# Reading a minibinder's interface with FabZ

The starting design is an 81-residue minibinder whose two helices lie against FabZ, the 3-hydroxyacyl-[acyl-carrier-protein] dehydratase of Gammaproteobacteria.

Target sequence: MAIELDILKIQALLPHRYPFLLVDKVIACEAGSRLLAIKNVTYSEPFFEGYFPNKPIMSGVLILEAMAQTAGLLGFESAGGKPKDIICYLVGIDKAKFKRPVVPGDQLMIEARFLKHKHNLWLYECQASVDGKFVASAEIRYATVLLNLSKHKKGR

Starting binder: GEEEEEELEAAIERIERAIRRMSRRAKKLKDEYEEMVEEGEENSEEAREIILELQFLIQRIKQKRSIVALLREQLEELRRQ

In silico complex, binder last:
């Protein structure tokens, strides 16, 4: 049975807050492997402020950010939660592809999959879809750093 | 120890390099936006995309600067031991 996370549990894992926290809900998680998250796209979001009657489209910047947050959630859930003595930070986003526009009213489904881990570097692949149709993909790189090392040599 | 100290120093260096790259990107985007304002295109879709990217870059830079500050405090603490 898959793990679900509401926004309060997501806020316990990610440092992002309004309006930069983009992931609304986690609906499935297989620790160490994959996580499926939801971003509901609405016209009332601050990122559409000032748009004219042209087509409002969710920016690729927002899609990539939502992917990075989803990968971060997989990393923290795979570690059993957010450790107090580990800093996790985004290193980079690579191989971004965008195929379909995302508009208000869409539900963006984002799947993060673990690819590999070398030392303190963690690589993930993210794919986003709307109504089962591919929207975008990217590779996400995170790094970890231990704090207070003398107290935490035991396997971090 | 010496290994822990080297790991913190390397992490700080990597994060500071990332901050410099992001700051250069932010300056380039700001310059592009200013050109668009001069051309009367500040309300275009492209201009809004630039402002959005700047907003997220600024937040990421702030986060990384906070991380560097914490790592430098840890490095100083380790060096006193």
């Amino acid at each position: 049975m898959a793990i679900e996370l509401d926004i309060l549990k997501i806020q316990a894992l990610l440092p992002h807050r309004y309006p930069f926290l983009l992931v609304d809900k986690v609906i499935a998680c297989e620790a160490g492997s994959r996580l499926l998250a939801i971003k509901n796209v609405t016209y009332s979001e601050p990122f559409f402020e000032g748009y004219f009657p042209n087509k409002p489209i969710m920016s690729g910047v927002l899609i990539l950010e939502a992917m990075a947050q989803t990968a971060g959630l997989l990393g923290f859930e795979s570690a059993g939660g957010k450790p107090k003595d580990i800093i996790c930070y985004l290193v980079g986003i690579d191989k971004a592809k965008f195929k379909r526009p995302v508009v208000p009213g869409d539900q963006l489904m984002i799947e993060a999959r673990f690819l590999k881990h070398k030392h303190n570097l963690w690589l993930y692949e993210c794919q986003a879809s709307v109504d089962g149709k591919f929207v975008a993909s990217a590779e996400i790189r995170y790094a970890t750093v231990l704090l207070n090392l003398s107290k935490h040599k035991k396997g971090r | 120890g010496e290994e822990e100290e080297e790991e913190l120093e390397a992490a700080i260096e990597r994060i500071e390099r990332a901050i410099r790259r992001m700051s250069r990107r932010a300056k380039k985007l700001k310059d592009e936006y200013e050109e668009m304002v001069e051309e009367g295109e500040e309300n275009s879709e492209e201009a809004r995309e630039i402002i959005l990217e700047l907003q997220f870059l600024i937040q990421r830079i702030k986060q990384k600067r906070s991380i560097v500050a914490l790592l430098r405090e840890q490095l100083e603490e380790l060096r006193r031991q």

The binder's second helix makes most of the contacts, setting Phe56 among the target's Phe20, Leu22, Phe47, Val61, Leu62 and Glu65. The first helix rests against target Tyr89, Val145 and Leu149, and the connecting loop meets target Phe52.

Every structure here, and every gain, loss or unchanged outcome, is computed rather than measured. Each trial makes replacements in the best design so far and is compared with it.

## Trial 1: glutamine 55 to glutamate, phenylalanine 56 to tyrosine, leucine 70 to glutamate, leucine 71 to threonine

Binder Phe56 fills its largely hydrophobic pocket and Leu70 rests on target Ile87. Binder Gln55 grazes target Phe20, and Leu71 grazes target Val145 and Leu147. What effect should we expect?

Result: Binding is expected to diminish greatly, and no reliable pose emerges. Adding charge and hydroxyls against greasy surfaces may be costly, though no single replacement can be blamed.

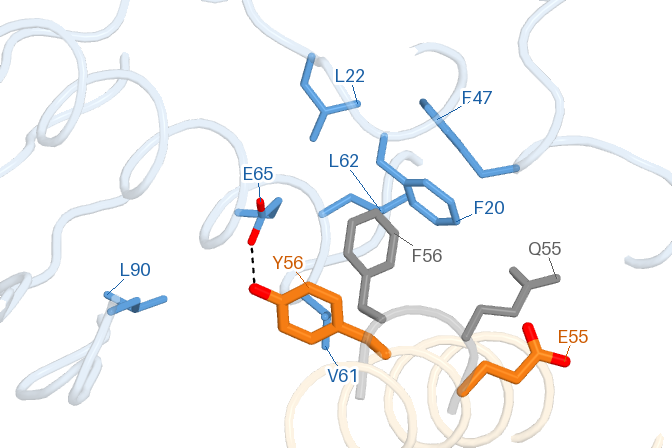
Phenylalanine 56 to tyrosine and glutamine 55 to glutamate near target Phe20, Phe47 and Glu65, with old side chains gray, new ones orange and target residues blue. The close-ups each come from a single predicted structure, whose polar contacts are dashed; the text goes by what most predictions agree on, which may be fewer bonds.

## Trial 2: glutamine 55 to histidine, arginine 60 to leucine, lysine 64 to arginine

Binder Gln55 skims target Phe20, Arg60 forms a salt bridge with target Glu65, and Lys64 hydrogen-bonds to target Leu90's backbone. A gain or a loss?

Result: A large predicted loss, with no dependable placement. Leucine cannot form the salt bridge, which is one plausible cause.

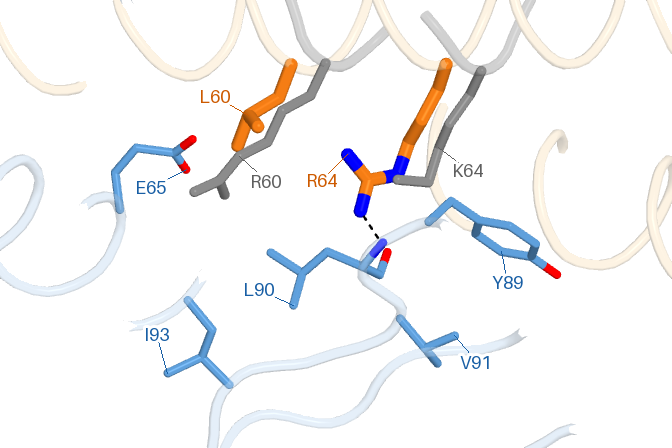
Lysine 64 to arginine and arginine 60 to leucine, near target Glu65 and Leu90.

## Trial 3: asparagine 43 to histidine, glutamate 45 to tyrosine, glutamine 74 to arginine

Binder Asn43 leans on target Phe52, Glu45 has no lasting partner, and Gln74 hydrogen-bonds to target Asn148. Is this variant worse?

Result: No, it is predicted to be far better and becomes the best design so far. His43 only brushes target Phe52, but Tyr45 now lies against that ring. Arg74 bonds to target Asn148's backbone and reaches Leu149. Added nonpolar contact at both sites may explain the gain.

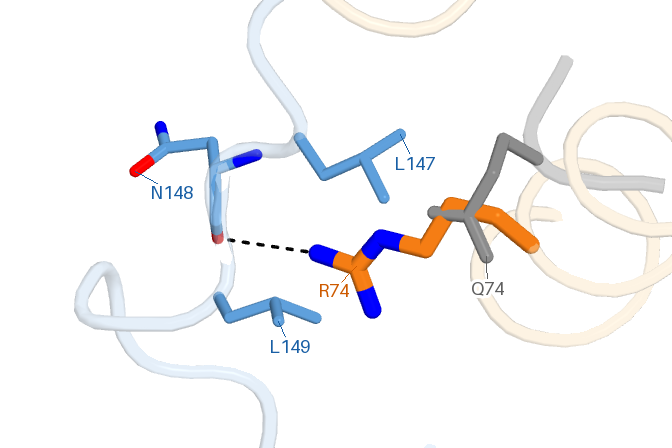
Glutamine 74 to arginine, beside target Leu147, Asn148 and Leu149.

## Trial 4: arginine 14 to methionine, isoleucine 15 to leucine, arginine 48 to serine, arginine 60 to tyrosine

Binder Arg14 grazes target Tyr89 and Asn120, and Ile15 rests on that tyrosine. Binder Arg48 bonds to target Phe47's backbone and touches Tyr51; Arg60 holds target Glu65 and touches Leu90. True or false: this variant binds less tightly.

Result: True, much less tightly in the prediction. Met14 finds target Val91 and Leu15 keeps Tyr89. Ser48 bonds to target Gly50's backbone but leaves Tyr51, Tyr60 offers target Glu65 only a neutral hydrogen bond, and Phe56 loses target Leu22. The lost bulk and charge pairing probably outweigh the additions.

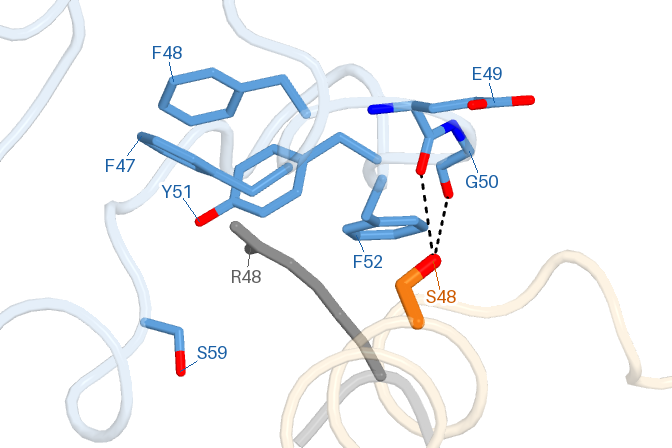
Arginine 48 to serine, near target Phe47, Gly50 and Tyr51.

## Trial 5: arginine 14 to glutamine, glutamine 59 to asparagine

Binder Arg14 lightly touches target Tyr89 and Asn120, while Gln59 lies against target Phe20. Is this pair worth making?

Result: Probably not; binding is predicted to fall. Yet Gln14 hydrogen-bonds to and rests on target Tyr89, and Asn59 still meets Phe20. The shorter asparagine may fit less snugly, but the contacts show no clear cause.

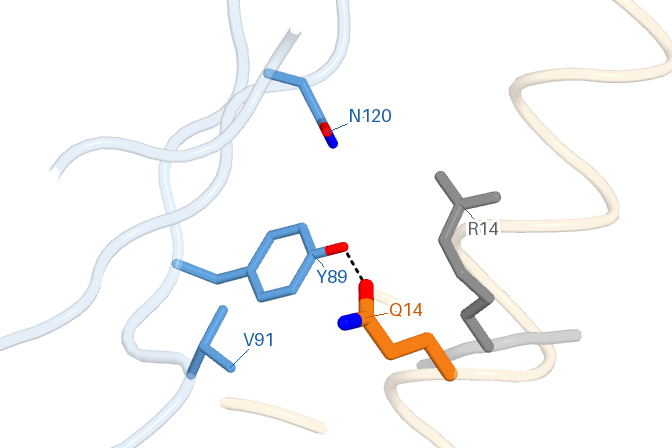
Arginine 14 to glutamine, near target Tyr89, Val91 and Asn120.

## Trial 6: phenylalanine 56 to tyrosine, arginine 80 to phenylalanine

Binder Phe56 sits among target Phe20, Leu22, Phe47, Leu62 and Glu65, while Arg80 has no regular partner. How should binding respond?

Result: It is expected to weaken. Tyr56 loses target Leu22 and Phe47, and Phe80 finds no partner. The likely culprit is the hydroxyl, which is costly to bury among hydrophobic side chains.

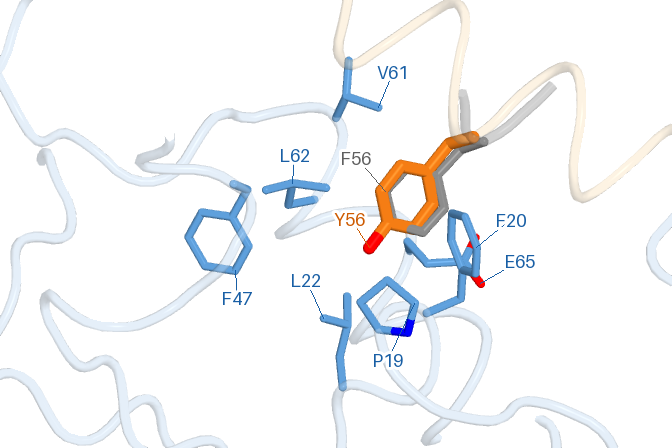
Phenylalanine 56 to tyrosine, among target Phe20, Leu22, Phe47 and Leu62.

## Trial 7: arginine 48 to tyrosine, glutamine 59 to asparagine

Binder Arg48 engages target Phe47's backbone and Tyr51, and Gln59 touches target Phe20. Would this be a gain or a loss?

Result: A large computed loss. Tyr48 keeps the backbone bond and trades target Tyr51 for the side chains of Phe47 and Phe52, while Asn59 stays on Phe20. These contacts do not explain the drop, though Asn59 also appears in the loss of trial 5.

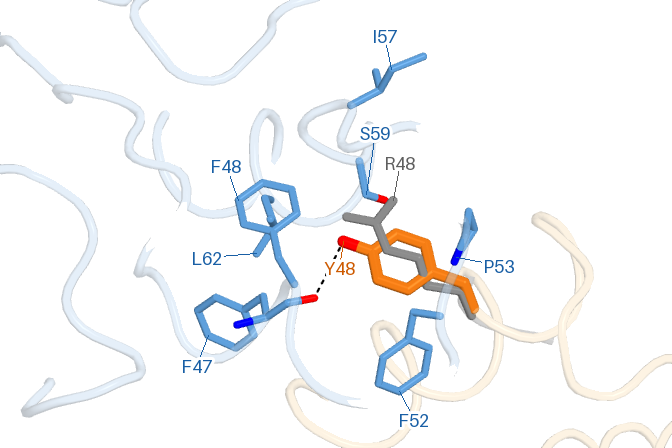
Arginine 48 to tyrosine, near target Phe47, Phe48 and Phe52.

## Trial 8: glutamate 4 to glutamine, glutamate 53 to lysine, leucine 71 to tyrosine

Binder Glu4 rests on target Asn148, Glu53 skims target Val61, and Leu71 skims target Val145 and Leu147. Is this variant worse than the best design so far?

Result: Yes, it is predicted to be far worse. Gln4 shifts to target Leu149, Lys53 presses on Val61, and Tyr71 meets Ile87 and Leu147. The added contacts leave the loss unexplained; touching more need not mean fitting better.

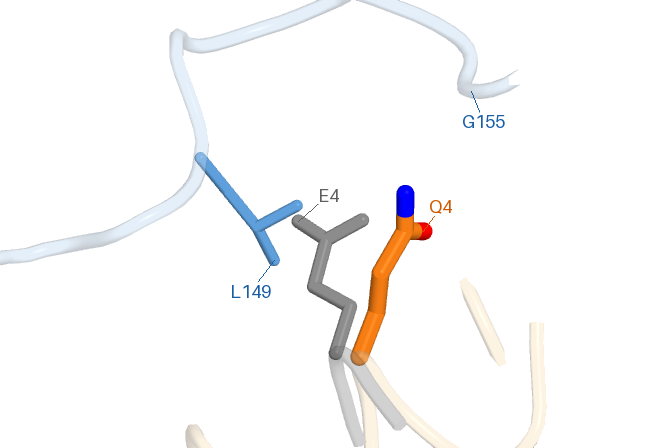
Glutamate 4 to glutamine near target Leu149 and Gly155, with the old binder laid onto the new pose.

## Trial 9: tyrosine 45 to glutamate, phenylalanine 56 to tyrosine, glutamine 59 to leucine

Binder Tyr45 covers target Phe52, Phe56 occupies its pocket, and Gln59 adjoins target Phe20. True or false: these replacements loosen binding.

Result: True; the predicted loss is large, and the binder has no trustworthy pose. Removing an aromatic contact while putting a hydroxyl into the pocket may be too much together.

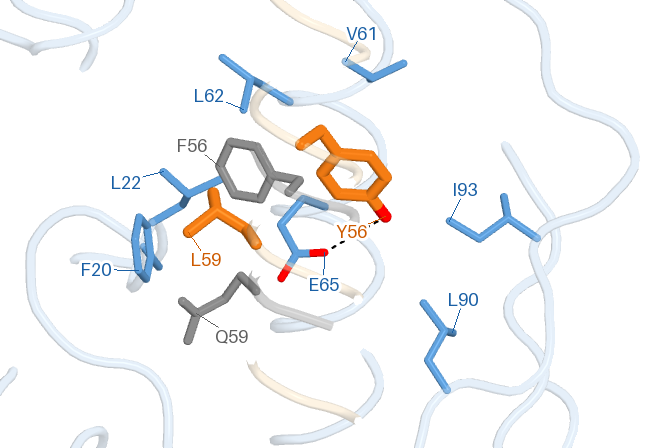
Phenylalanine 56 to tyrosine and glutamine 59 to leucine, near target Phe20, Leu22 and Leu62.

## Trial 10: glycine 1 to aspartate, lysine 28 to methionine

Neither binder Gly1 nor Lys28 keeps in touch with the target. Are these replacements worthwhile?

Result: Not for binding; essentially no change is expected, so they are not kept. Asp1 merely brushes target Ser150 and Met28 stays unengaged, as fits positions outside the main interface.

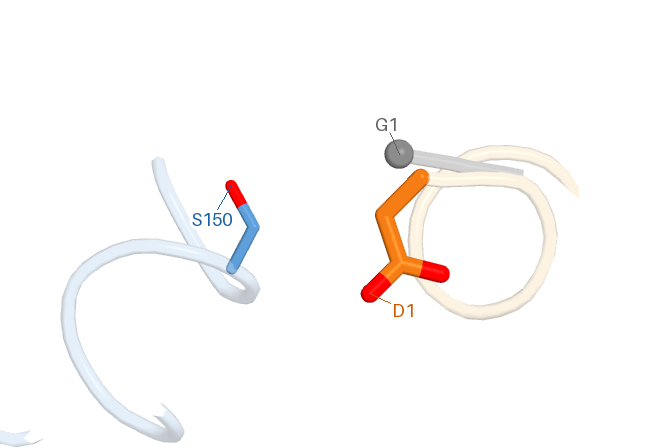
Glycine 1 to aspartate, near target Ser150.

## Trial 11: arginine 14 to valine, tyrosine 45 to tryptophan, arginine 74 to glutamate, arginine 80 to leucine

Binder Arg14 grazes target Tyr89 and Asn120, and Tyr45 touches target Phe52. Binder Arg74 engages target Asn148's backbone and Leu149, while Arg80 is free. What is the expected effect?

Result: Binding is expected to diminish. Val14 skims target Tyr89, Trp45 moves to Ile57, and Leu80 remains free. Glu74 touches target Leu147 but cannot donate a hydrogen bond to a backbone carbonyl, which may contribute.

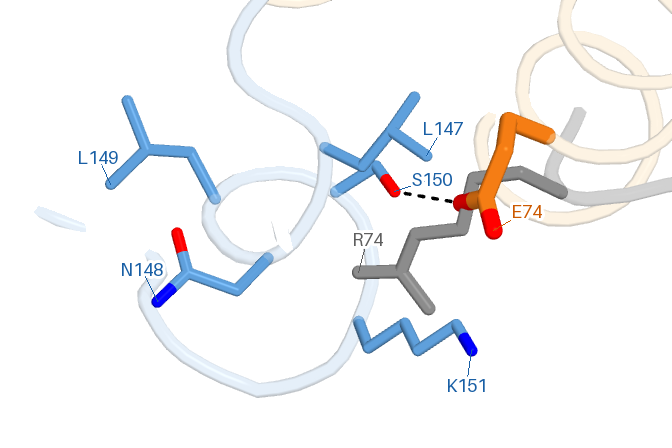
Arginine 74 to glutamate, beside target Leu147, Asn148 and Leu149.

## Trial 12: arginine 48 to tyrosine, phenylalanine 56 to valine

Binder Arg48 contacts target Phe47's backbone and Tyr51, and Phe56 spans its pocket. Gain or loss?

Result: A predicted loss. Tyr48 preserves arginine's contacts, but Val56 reaches only target Val61. Valine is probably too small to fill the space the ring leaves.

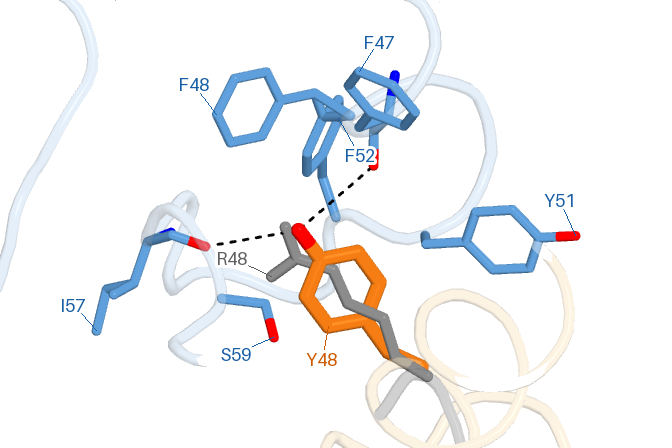
Arginine 48 to tyrosine, near target Phe47 and Tyr51.

## Trial 13: histidine 43 to tryptophan, tyrosine 45 to aspartate, isoleucine 51 to tryptophan, phenylalanine 56 to tryptophan

Binder His43 brushes target Phe52 and Tyr45 rests on it. Binder Ile51 has no settled contact, and Phe56 fills the pocket. Does this variant bind worse?

Result: Yes, far worse by prediction, with no convincing pose. Tryptophan may overfill the pocket, but the other replacements could share the blame.

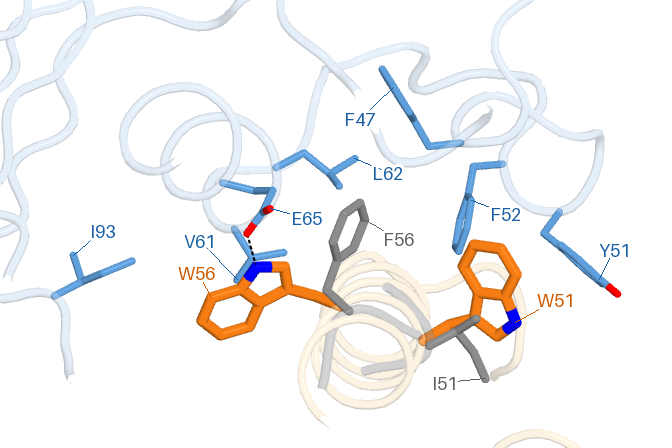
Phenylalanine 56 to tryptophan and isoleucine 51 to tryptophan, near target Phe47, Tyr51 and Leu62.

## Trial 14: serine 44 to histidine, arginine 60 to proline

Binder Ser44 skims target Phe52, while Arg60 pairs with target Glu65 and leans on Leu90. True or false: this variant holds on less tightly.

Result: True; modelled binding falls steeply and the placement is uncertain. Proline removes the positive charge and tends to break helices, so it is the likelier cause.

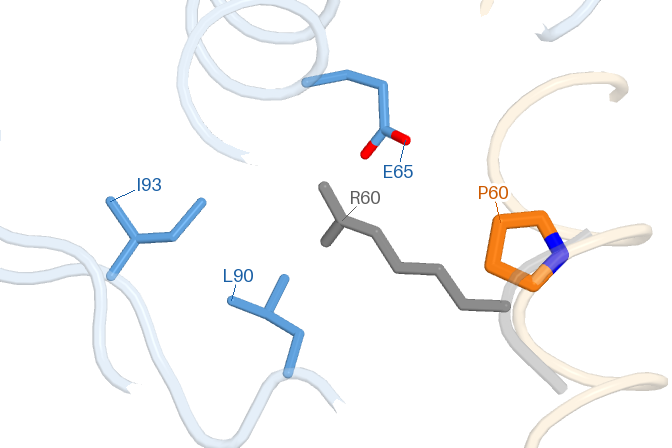
Arginine 60 to proline, near target Glu65, Leu90 and Ile93.

## Trial 15: isoleucine 51 to arginine, glutamine 63 to leucine

Binder Ile51 lacks a regular partner, and Gln63 just reaches target Pro15 and His16. Is this pair worth it?

Result: Probably, yes. A gain is predicted, and both replacements carry forward. Leu63 settles against target Pro15 and His16, Arg51 brushes Glu49, and Phe56 regains Val61. Leucine plausibly suits those ring surfaces better than a polar amide does, and arginine may add attraction to the glutamate.

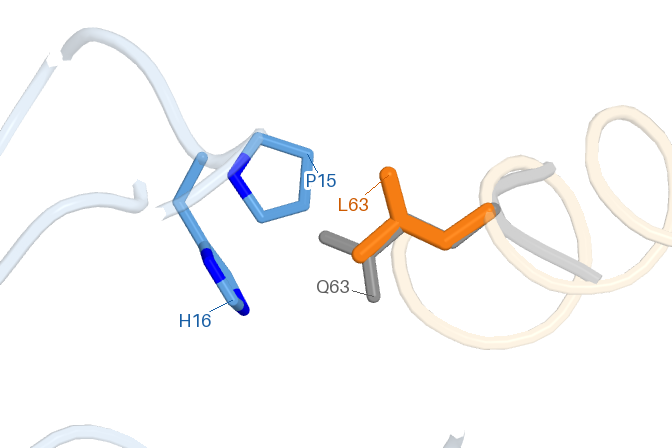
Glutamine 63 to leucine, beside target Pro15 and His16.

## Trial 16: glycine 1 to aspartate, arginine 14 to glutamine, isoleucine 15 to leucine

Binder Gly1 is free, Arg14 grazes target Tyr89 and Asn120, and Ile15 lies on that tyrosine. What should happen to binding?

Result: No real effect is expected, and the best design so far stands. Asp1 skims target Asn148, Gln14 hydrogen-bonds to Tyr89, and Leu15 maintains the packing. Binder Ala11 loses target Val145, perhaps offsetting the new bond.

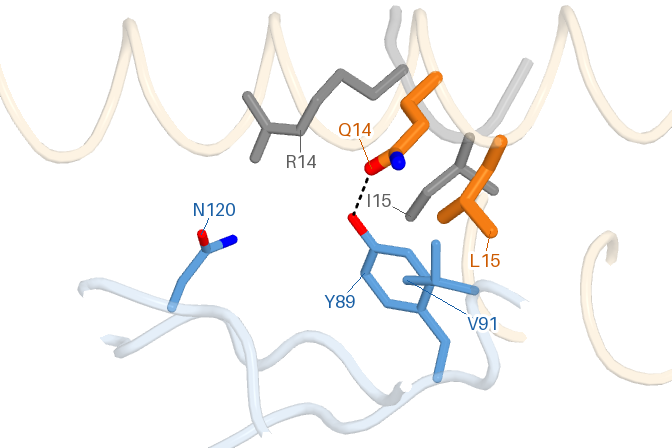
Arginine 14 to glutamine and isoleucine 15 to leucine, near target Tyr89 and Asn120.

## Trial 17: glutamate 4 to serine, tyrosine 45 to tryptophan, leucine 63 to isoleucine, arginine 74 to lysine

Binder Glu4 lies along target Leu147, Asn148 and Leu149, and Tyr45 currently has no stable contact. Binder Leu63 covers target Pro15 and His16, and Arg74 bonds to target Leu147's backbone. A gain or a loss?

Result: Neither is predicted, so nothing is kept. Ile63 retains both partners, and Trp45 grazes target Tyr51. Ser4 keeps only target Leu149, Lys74 merely brushes Leu147, and Phe56 loses Val61. These thinned contacts seem to matter little here.

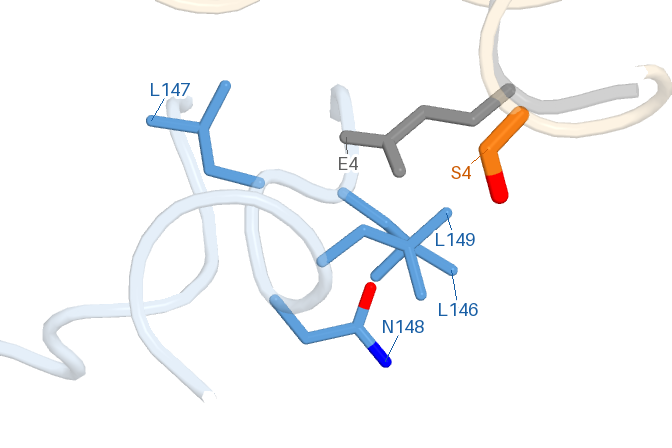
Glutamate 4 to serine, near target Leu147, Asn148 and Leu149.

## Trial 18: glutamate 4 to leucine, leucine 8 to isoleucine, arginine 48 to tyrosine, leucine 52 to valine

Binder Glu4 rests on target Leu147 through Leu149, and Leu8 skims target Val145 through Leu147. Binder Arg48 now touches target Phe52, and Leu52 touches target Phe47. Is this variant worse?

Result: No, it is predicted to be better, and all these replacements carry forward. Leu4 keeps the same partners, and Ile8 grazes target Leu146. Tyr48 nestles among target Phe47, Phe48, Tyr51 and Ser59, bonding to the backbones of Ile57 and Ser59. Val52 meets target Ser59, Val61 and Leu62.

Elsewhere, binder His43 gains hydrogen bonds to the backbones of target Gly50 and Phe52, and Glu49 leans on target Ser59, although Phe56 loses target Val61. Tyr48 appears in losing variants in trials 7 and 12, so context seems to matter: the smaller Val52 may give its ring room.

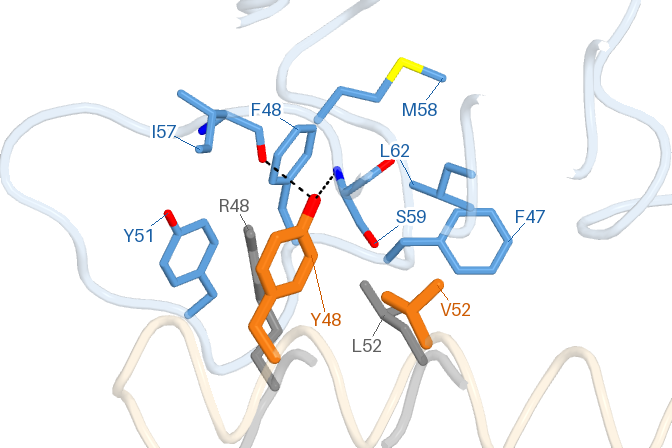
Arginine 48 to tyrosine and leucine 52 to valine, among target Phe47, Phe48, Tyr51 and Ser59.

## Trial 19: arginine 14 to glutamine, isoleucine 15 to leucine

Binder Arg14 still grazes target Tyr89 and Asn120, with Ile15 against the tyrosine. True or false: this variant binds less tightly.

Result: False; predicted binding is roughly equal, and the pair is not kept. Gln14 bonds to target Tyr89 and Leu15 rests on it, while binder Ile67 loses contact with it. This looks like an even trade.

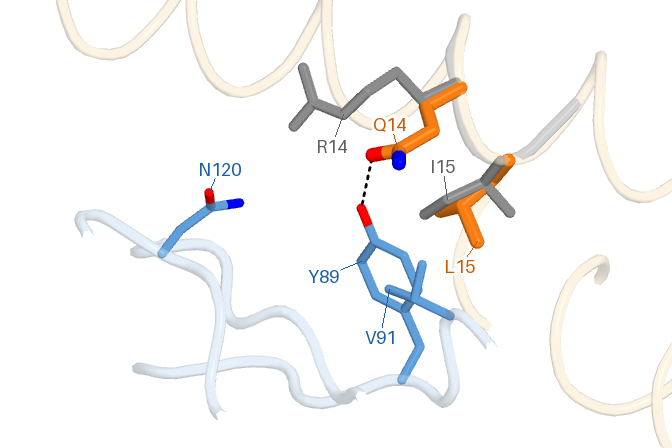
Arginine 14 to glutamine and isoleucine 15 to leucine, around target Tyr89, Val91 and Asn120.

## What FabZ wants from a binder

The best design overall comes from trial 18 and includes the replacements of trials 3 and 15. It is predicted to bind far better than the start, with a confidently modelled interface.

Final binder: GEELEEEIEAAIERIERAIRRMSRRAKKLKDEYEEMVEEGEEHSYEAYEIRVELQFLIQRIKLKRSIVALLRERLEELRRQ

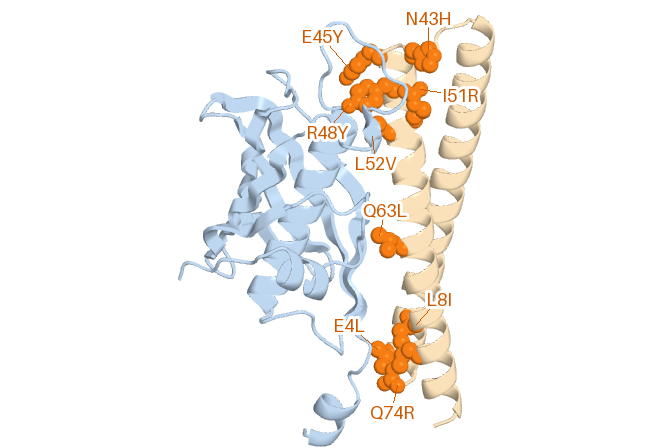
The final complex, with the target pale blue, the binder pale orange and side chains that differ from the start as orange spheres.

The predictions favor phenylalanine at binder position 56, in the pocket around target Phe20, Leu22, Phe47 and Leu62, and arginine at 60, paired with target Glu65. Every variant altering either fares worse, although each carries other replacements too.

Around that core, they favor binder Tyr48 together with a small Val52, seating an aromatic ring among the target's own, and leucine or isoleucine at 63 against target Pro15 and His16. In the final model, binder His43, Arg51, Lys64 and Arg74 hydrogen-bond to the target's backbone, and Tyr45 rests on target Tyr51 and Ile57. Binder positions 1, 14, 15 and 28 appear more tolerant.

The predictions argue against a hydroxyl or a size change at binder position 56, losing the charge at 60, and putting proline in that helix. Less directly, they disfavor replacing Gln59 or placing acidic side chains at 45 and 74.